# Nanobody recognition of an Acidobacteriota aspartyl protease

A glutamate, charged among largely hydrophobic strand residues, distinguished the site studied on this aspartyl protease from unclassified Acidobacteriota. All structures were modelled and all binding effects predicted from them, rather than measured.

Target sequence: MKAGVPAMGMFEVKVKLASLTAPGRTEEVSLLVDTGATLSWIPREVLQKLGVTALSRLPFSLADGRRLERDVTAVLVTFDGRKAPVEVAFGEPGEEAVLGATALEGLGFMVEPVAKKLIPRDLLAL

Starting nanobody: DVQLVESGGGLVQPGGSLRLSCAASGDPISYYSLGWYRQAPGKQRELVATIFLGDLIFYADSVKGRFTISRDNAKNTVYLQMNSLRPEDTAVYYCNAERPASPKYGNEYWGQGTLVTVSS

Predicted starting complex, target first:
Amino acid sequence: MKAGVPAMGMFEVKVKLASLTAPGRTEEVSLLVDTGATLSWIPREVLQKLGVTALSRLPFSLADGRRLERDVTAVLVTFDGRKAPVEVAFGEPGEEAVLGATALEGLGFMVEPVAKKLIPRDLLAL
Amino acid sequence: DVQLVESGGGLVQPGGSLRLSCAASGDPISYYSLGWYRQAPGKQRELVATIFLGDLIFYADSVKGRFTISRDNAKNTVYLQMNSLRPEDTAVYYCNAERPASPKYGNEYWGQGTLVTVSS
């Protein structure tokens, strides 16, 4: 369960998700950008529409110290012309849908918190 | 924790084949998503292939149909079979192991790399 004030620069982005085994199956989803989450959390119903199934079940530590287990799968994420395969957790009803750190890393983006947007890392090298 | 050592790199002619190995010690490789990355001189490191937990595999478009990632849990080893090699495949190849959701197990482990040179 997510509690408290979100980090500076919290905002949503719309991404396209695709099945790795059937890439013509796509869904758009709005996700809260959350660099404090290792994995992205995708609503179960979105993943079901893609026809993806759980690949593994992993333990997670919540911010309040509680532990839970969640099904995990992999999907292809596309945003702003960049795409990457990422592992994602199946989100349950009431849980925040988030774009986590591993997705940002795979896509090659950094968060610009003042402008509330994702910036390609190669542009920041200038 | 896991330690990774790549081997099998070398000089090969265009159209040739190489098989890279990544021997793991410590944790079983079955605990991790496993990947191969490469970095050519002056370029950013790029993903080549990944075996996710549960054995779903992804290949970069540039290598699809030519490269095959595999693993042997009994030998605790990850492989990359590279066929129809091109000069553009010249790079240092790195093995990677990742467990993204568990603070107890750490996040990411890399080998030291093995050089593949494809030239006439």
């Amino acid at each position: 369960m997510k509690a408290g004030v979100p980090a500076m620069g919290m905002f949503e982005v719309k991404v396209k998700l695709a099945s790795l085994t059937a890439p013509g199956r796509t869904e758009e989803v709005s996700l809260l950008v959350d660099t404090g989450a290792t994995l992205s959390w995708i609503p179960r119903e979105v993943l079901q529409k893609l026809g993806v199934t759980a690949l593994s079940r992993l333990p997670f530590s919540l911010a309040d110290g509680r532990r839970l287990e969640r099904d995990v799968t992999a999907v292809l994420v596309t945003f702003d012309g960049r795409k990457a395969p990422v592992e994602v957790a199946f989100g349950e009803p009431g849980e925040e849908a988030v774009l986590g750190a591993t997705a940002l890393e795979g896509l090659g983006f950094m968060v610009e918190p003042v402008a509330k947007k994702l910036i390609p890392r190669d542009l920041l090298a200038l | 924790d896991v330690q990774l050592v790549e081997s099998g790199g070398g000089l090969v002619q265009p159209g040739g084949s190489l098989r890279l190995s990544c021997a793991a010690s410590g944790d079983p490789i079955s605990y991790y998503s496993l990947g191969w990355y490469r970095q050519a001189p002056g370029k950013q490191r790029e993903l080549v292939a990944t075996i996710f937990l549960g054995d779903l595999i992804f290949y970069a478009d540039s290598v699809k149909g030519r490269f095959t990632i595999s693993r042997d849990n009994a030998k605790n080893t990850v492989y990359l079979q590279m066929n129809s090699l091109r000069p553009e495949d010249t790079a240092v190849y790195y093995c990677n192991a990742e467990r993204p959701a568990s603070p107890k197990y750490g996040n990411e482990y890399w080998g030291q790399g093995t050089l593949v040179t494809v030239s006439s």

Numbering was sequential along each chain, not by antibody convention. That glutamate, target Glu87, accepted a hydrogen bond from binder Ser33 in CDR1, while CDR2 and CDR3 covered the surrounding surface. Each variant was compared with its parent sequence, the best design up to that point.

## 1. G54N, F58Y and P100R

In CDR2, Gly54 grazed target Leu55 and Phe58 lay against target Leu20, Leu76 and Pro85; in CDR3, Pro100 met target Leu39. Predicted binding moved sharply downward. The variant could not be placed reliably, and although all three substitutions added polarity beside hydrophobic residues, none could be singled out.

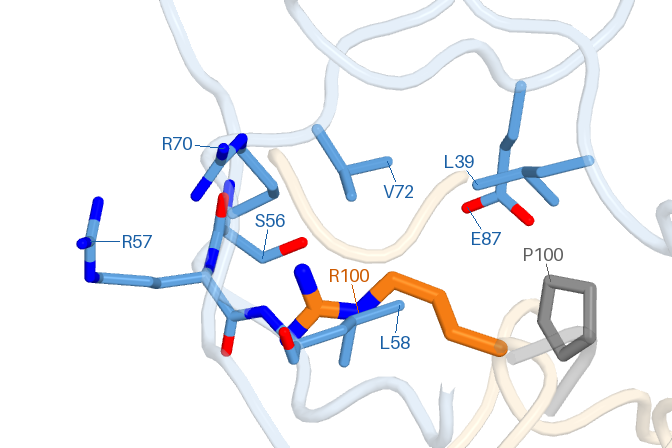
P100R on the parent's pose near target Leu39 and Glu87, with the old side chain gray, the new orange and target residues blue. These views use one predicted model apiece and draw its polar contacts as dashes; the discussion ignores those that don't recur across predictions.

## 2. G54R, P100L and S102L

Binder Gly54 and Ser102 had only brushed target Leu55 and Pro59, respectively, whereas Pro100 rested on target Leu39. The modelled interface was plausibly less stable. Its geometry was uncertain, but losing glycine's flexibility or proline's rigidity may have reshaped the loops.

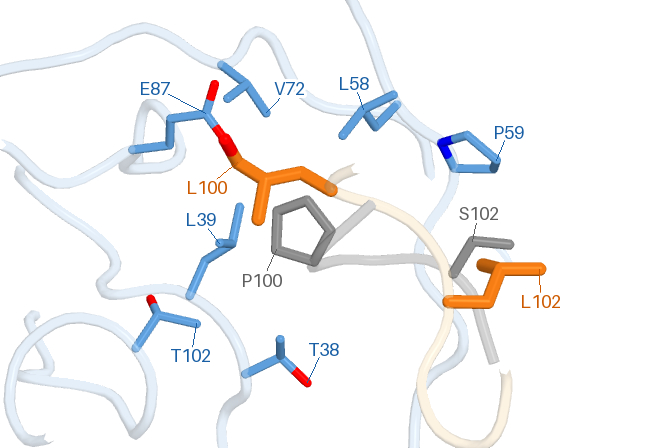
P100L and S102L near target Leu39, Leu58 and Pro59.

## 3. F52M and L53Y

CDR2 Phe52 spanned target Leu20, Ala74, Pro85 and Glu87, while its neighbour Leu53 met target Ser56 and Leu58. When both were replaced, the predicted complex was much weaker. No dependable arrangement emerged; flexible methionine perhaps stood in poorly for a flat ring.

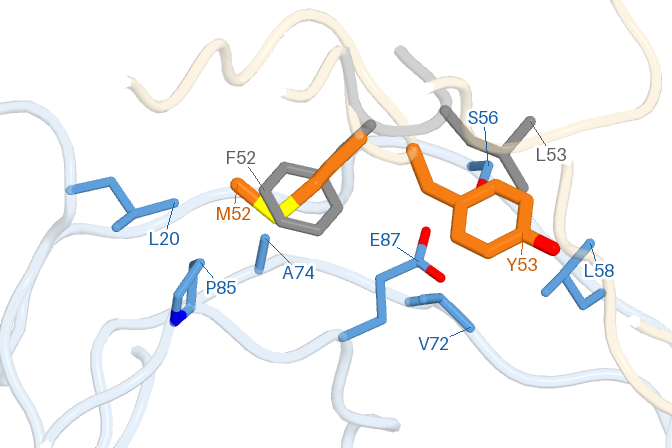
F52M and L53Y on the parent's pose, near target Leu58, Ala74 and Pro85.

## 4. F52W and L56I

Binder Phe52 shared target Leu20 with CDR2 Leu56, which also reached target Leu55. The variant's predicted affinity came out far behind the parent's. Its contacts were unresolved, though the larger indole or the β-branched isoleucine could have crowded this patch.

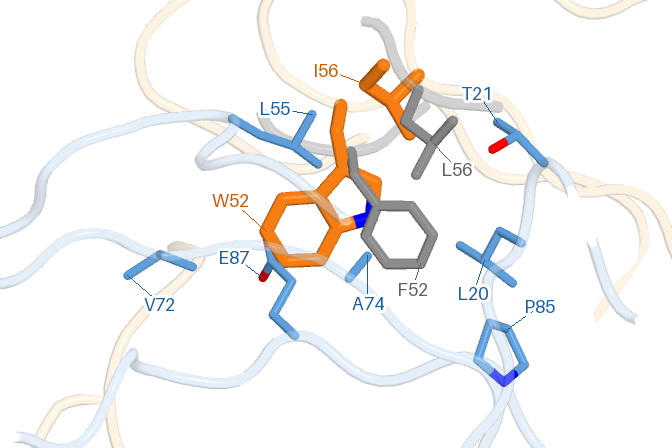
F52W and L56I on the parent's pose, near target Leu20, Leu55 and Ala74.

## 5. F52I, L53M and G54Y

These consecutive CDR2 residues had faced target strand residues including Ala74, Leu58 and Leu55, respectively. The net prediction was much poorer binding. No orientation was convincing, possibly because a ring at position 54 could not replace one at 52.

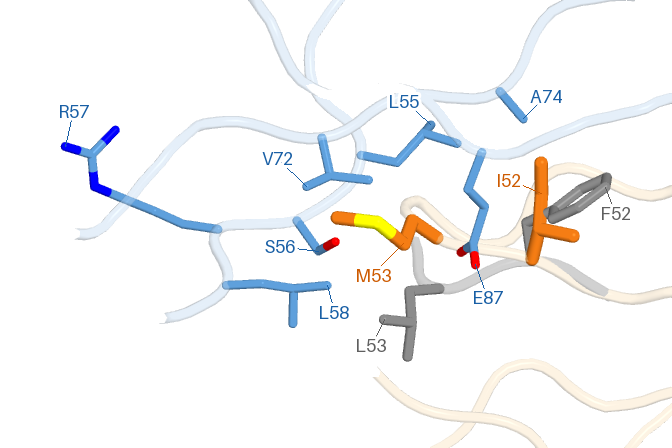
F52I and L53M on the parent's pose, near target Ser56, Leu58 and Ala74.

## 6. S33H, L56F and F58M

Binder Ser33 supplied the hydrogen bond to target Glu87, while binder Leu56 and Phe58 both touched target Leu20. Computed binding fell steeply, leaving no trustworthy structure. Histidine may have been too large for serine's role, although its effect was not isolated.

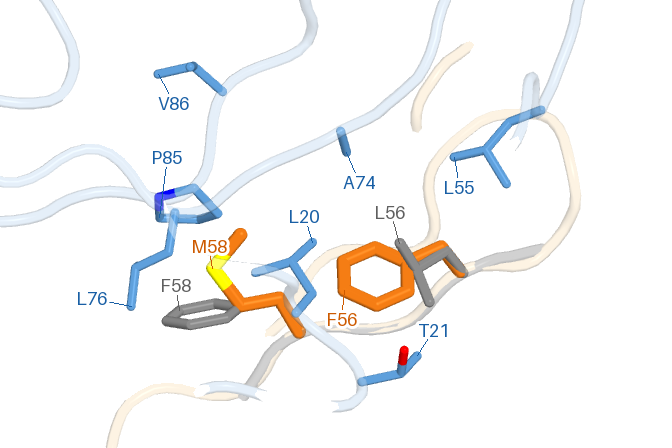
F58M and L56F on the parent's pose, near target Leu20, Leu55 and Leu76.

## 7. L56T and F58Y

Together, binder Leu56 and Phe58 had covered target Leu20, Leu55, Leu76 and Pro85. After substitution, the interface was expected to be far less stable. New contacts could not be assigned, but the shorter, polar threonine probably suited the target leucines poorly.

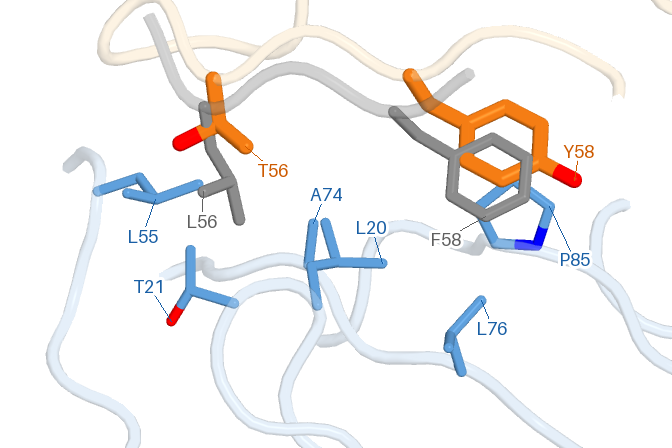
F58Y and L56T near target Leu20, Leu55 and Leu76.

## 8. F52V and G54S

Binder Phe52 had reached from target Leu20 to Glu87, while Gly54 skimmed target Leu55. With valine and serine introduced, the modelled complex was much weaker. Its arrangement remained uncertain; valine was perhaps too short to cover the same surface.

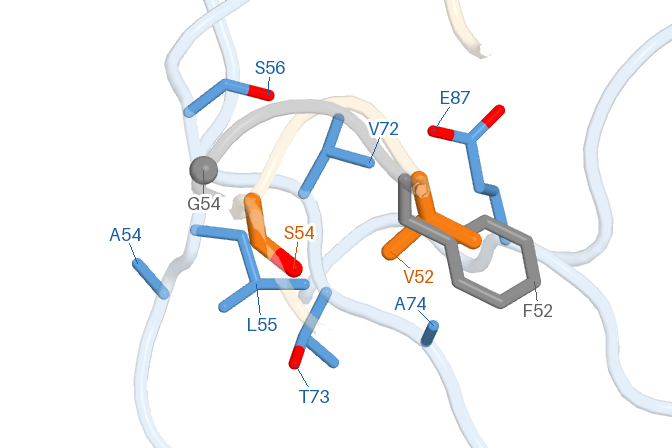
F52V and G54S on the parent's pose, near target Leu55, Ala74 and Glu87.

## 9. F52Y, L56I and F58Y

All three original CDR2 side chains converged on target Leu20. Set against the parent sequence, predicted affinity came out behind. No secure placement was found, suggesting that even conservative substitutions could disturb this cluster.

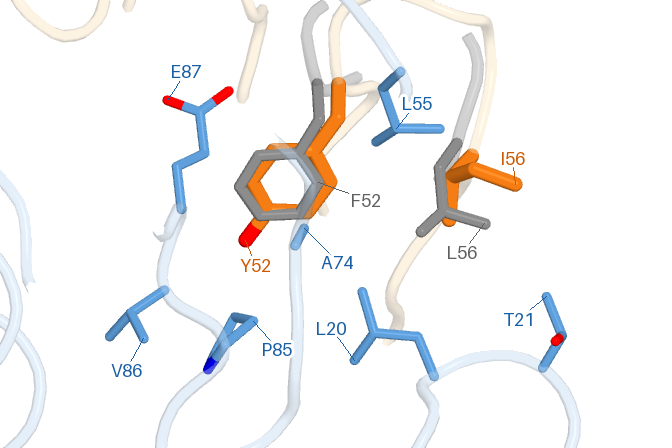
F52Y and L56I near target Leu20, Leu55 and Pro85.

## 10. L53M, F58I and P103T

Binder Leu53 contacted target Ser56 and Leu58, Phe58 covered the patch around target Leu76, and CDR3 Pro103 grazed target Ser61. Overall, predicted binding was far poorer, so the starting design remained the parent. Without a reliable structure, loss of the ring at 58 was only one possible cause.

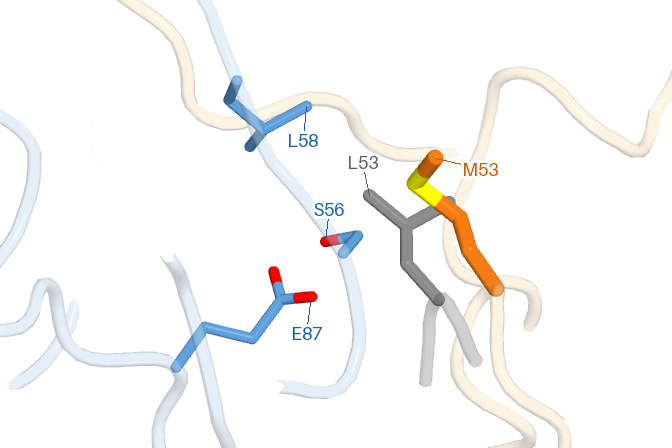
L53M on the parent's pose, near target Ser56, Leu58 and Glu87.

## 11. F58Y and P103G

Binder Phe58 had rested against target Leu20, Leu76 and Pro85, while Pro103 scarcely reached target Ser61. Predicted binding moved sharply upward, and this variant became the parent sequence.

Tyr58 stayed against target Leu76 and Pro85, Gly103 still grazed target Ser61, and binder Ser102 gained contact with target Phe60. Glycine may have let CDR3 settle along that strand. F58Y had also appeared in variants 1, 7 and 9, so either its partners drove those losses or its effect depended on context.

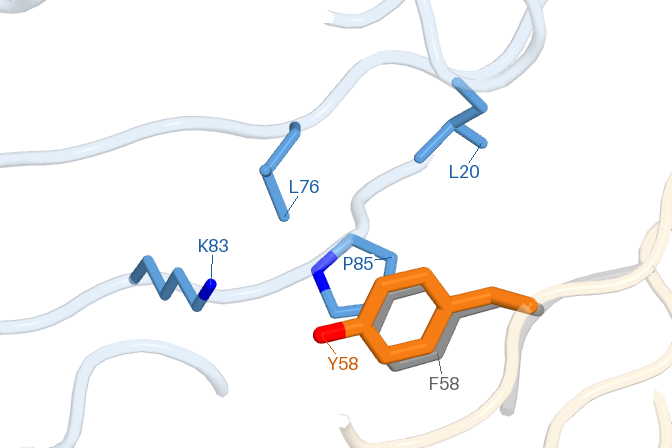
F58Y near target Leu20, Leu76, Lys83 and Pro85.

## 12. F52Y, L53F and L56T

In the new parent, binder Phe52 also touched target Val86, Leu53 made only glancing contacts, and Leu56 still met target Leu20 and Leu55. The substituted interface was predicted to be much less stable. It could not be modelled with confidence; added bulk at 52 and 53 or lost hydrophobic surface at 56 might have contributed.

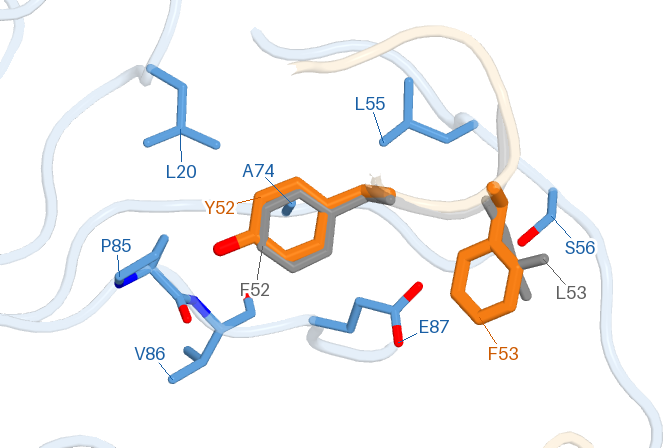
F52Y and L53F on the parent's pose, near target Leu55, Ala74 and Glu87.

## 13. P100Y, K104G and G106L

Within CDR3, Pro100 lay against target Leu39, Leu58 and Glu87, Lys104 made a backbone hydrogen bond to target Thr38, and Gly106 had no lasting contact. With these substitutions, the predicted complex was tighter, and all three were carried forward.

Tyr100 kept proline's partners and added target Thr38. Gly104 lost the hydrogen bond and only brushed the target, Leu106 grazed target Thr102, and binder Ser102 left target Phe60. The broad tyrosine ring may have outweighed these losses, though it was not tested alone.

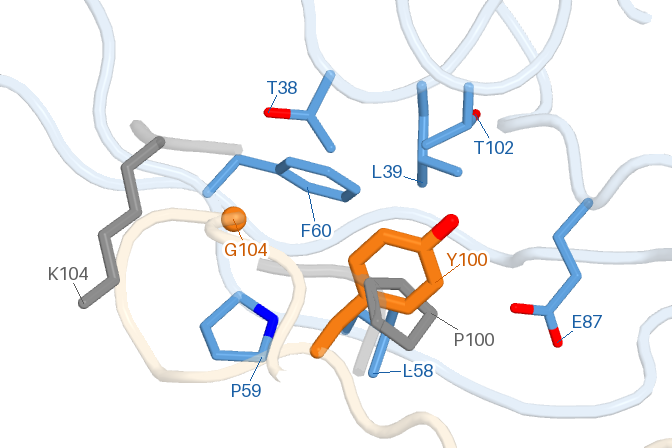
P100Y and K104G near target Thr38, Leu39, Leu58 and Glu87.

## 14. L56Y, Y58H and G104R

Binder Leu56 and Tyr58 together covered target Leu20, Leu55, Leu76 and Pro85, while Gly104 skimmed target Thr38, Pro59 and Phe60. Computed affinity came out far behind the parent's. The contacts were indeterminate, but the smaller, more polar histidine may have matched the hydrophobic patch poorly.

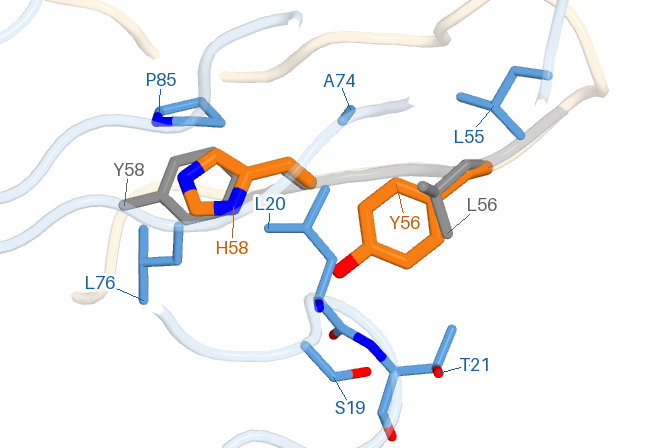
L56Y and Y58H on the parent's pose, near target Leu20, Leu55 and Leu76.

## 15. S30G, Y31S and E98K

Neither Ser30 and Tyr31 in CDR1 nor Glu98 in CDR3 had touched the target consistently. The net prediction was improved binding, making this variant the parent sequence.

The replacements likewise made no lasting contact, but binder Gly103 gained a backbone-to-backbone hydrogen bond with target Pro59. Direct contacts at the substituted positions therefore did not explain the gain, which may have reflected altered loop shape or charge.

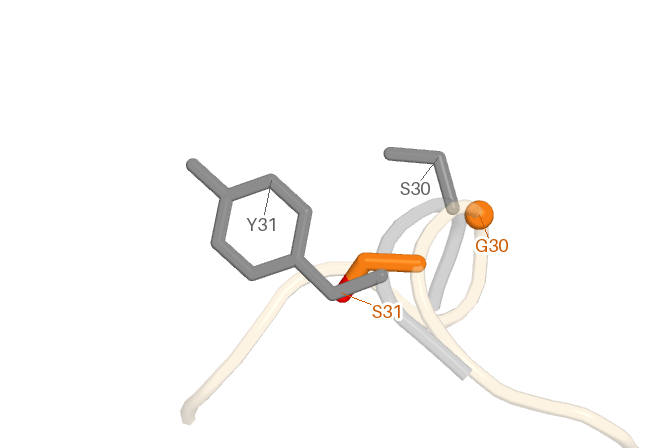
S30G and Y31S, with no target residue close enough to be drawn.

## 16. F52Y, Y100L and S102H

Binder Phe52 occupied its patch around target Ala74, Tyr100 spanned target Thr38, Leu39, Leu58 and Glu87, and Ser102 brushed target Pro59. Predicted binding moved steeply downward, and the parent was retained.

Tyr52 added target Leu55 and His102 settled against target Pro59, but Leu100 lost target Thr38 and Glu87. The backbone of binder Gly104 switched its hydrogen bond from target Pro59 to Thr38. Reduced coverage at 100 or a shifted CDR3 could have been responsible, as could F52Y, which appeared only in unfavourable variants.

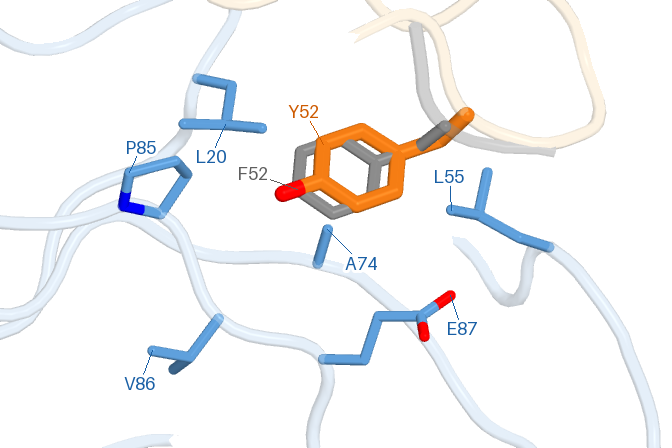
F52Y near target Leu20, Leu55, Ala74 and Pro85.

## The resulting design and the preferences of the site

Variant 15 was the best overall, with a confidently modelled interface and far better predicted binding than the start. It carried S30G, Y31S, F58Y, E98K, P100Y, P103G, K104G and G106L.

Final sequence: DVQLVESGGGLVQPGGSLRLSCAASGDPIGSYSLGWYRQAPGKQRELVATIFLGDLIYYADSVKGRFTISRDNAKNTVYLQMNSLRPEDTAVYYCNAKRYASGGYLNEYWGQGTLVTVSS

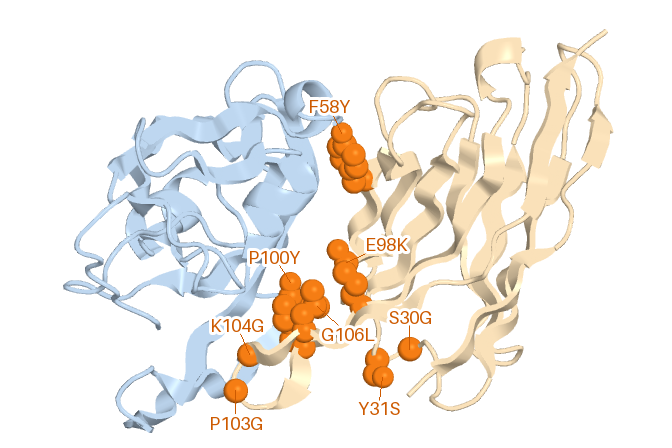
The final complex, with the target pale blue, the binder pale orange and side chains differing from the start as orange spheres.

The predictions favoured a hydrophobic CDR2 face: Phe52 against target Leu20, Ala74, Pro85 and Glu87, Leu56 beside target Leu20, and Tyr58 over target Leu76 and Pro85. A small hydrogen-bond donor, binder Ser33, remained paired with target Glu87. In CDR3, they favoured a broad aromatic at 100 together with glycines at 103 and 104, whose backbones bonded to target Pro59. The framework was never varied, but its Gln44 and Leu47 touched target Asp122 and Pro85, respectively, and its Asp61 formed a salt bridge with target Lys83.

The predictions argued against disturbing binder Phe52, Leu53, Gly54 or Leu56, since every variant that did so fell behind, as did those with methionine, isoleucine or histidine at 58. Because substitutions always came in groups, these preferences applied more firmly to combinations than to any single residue.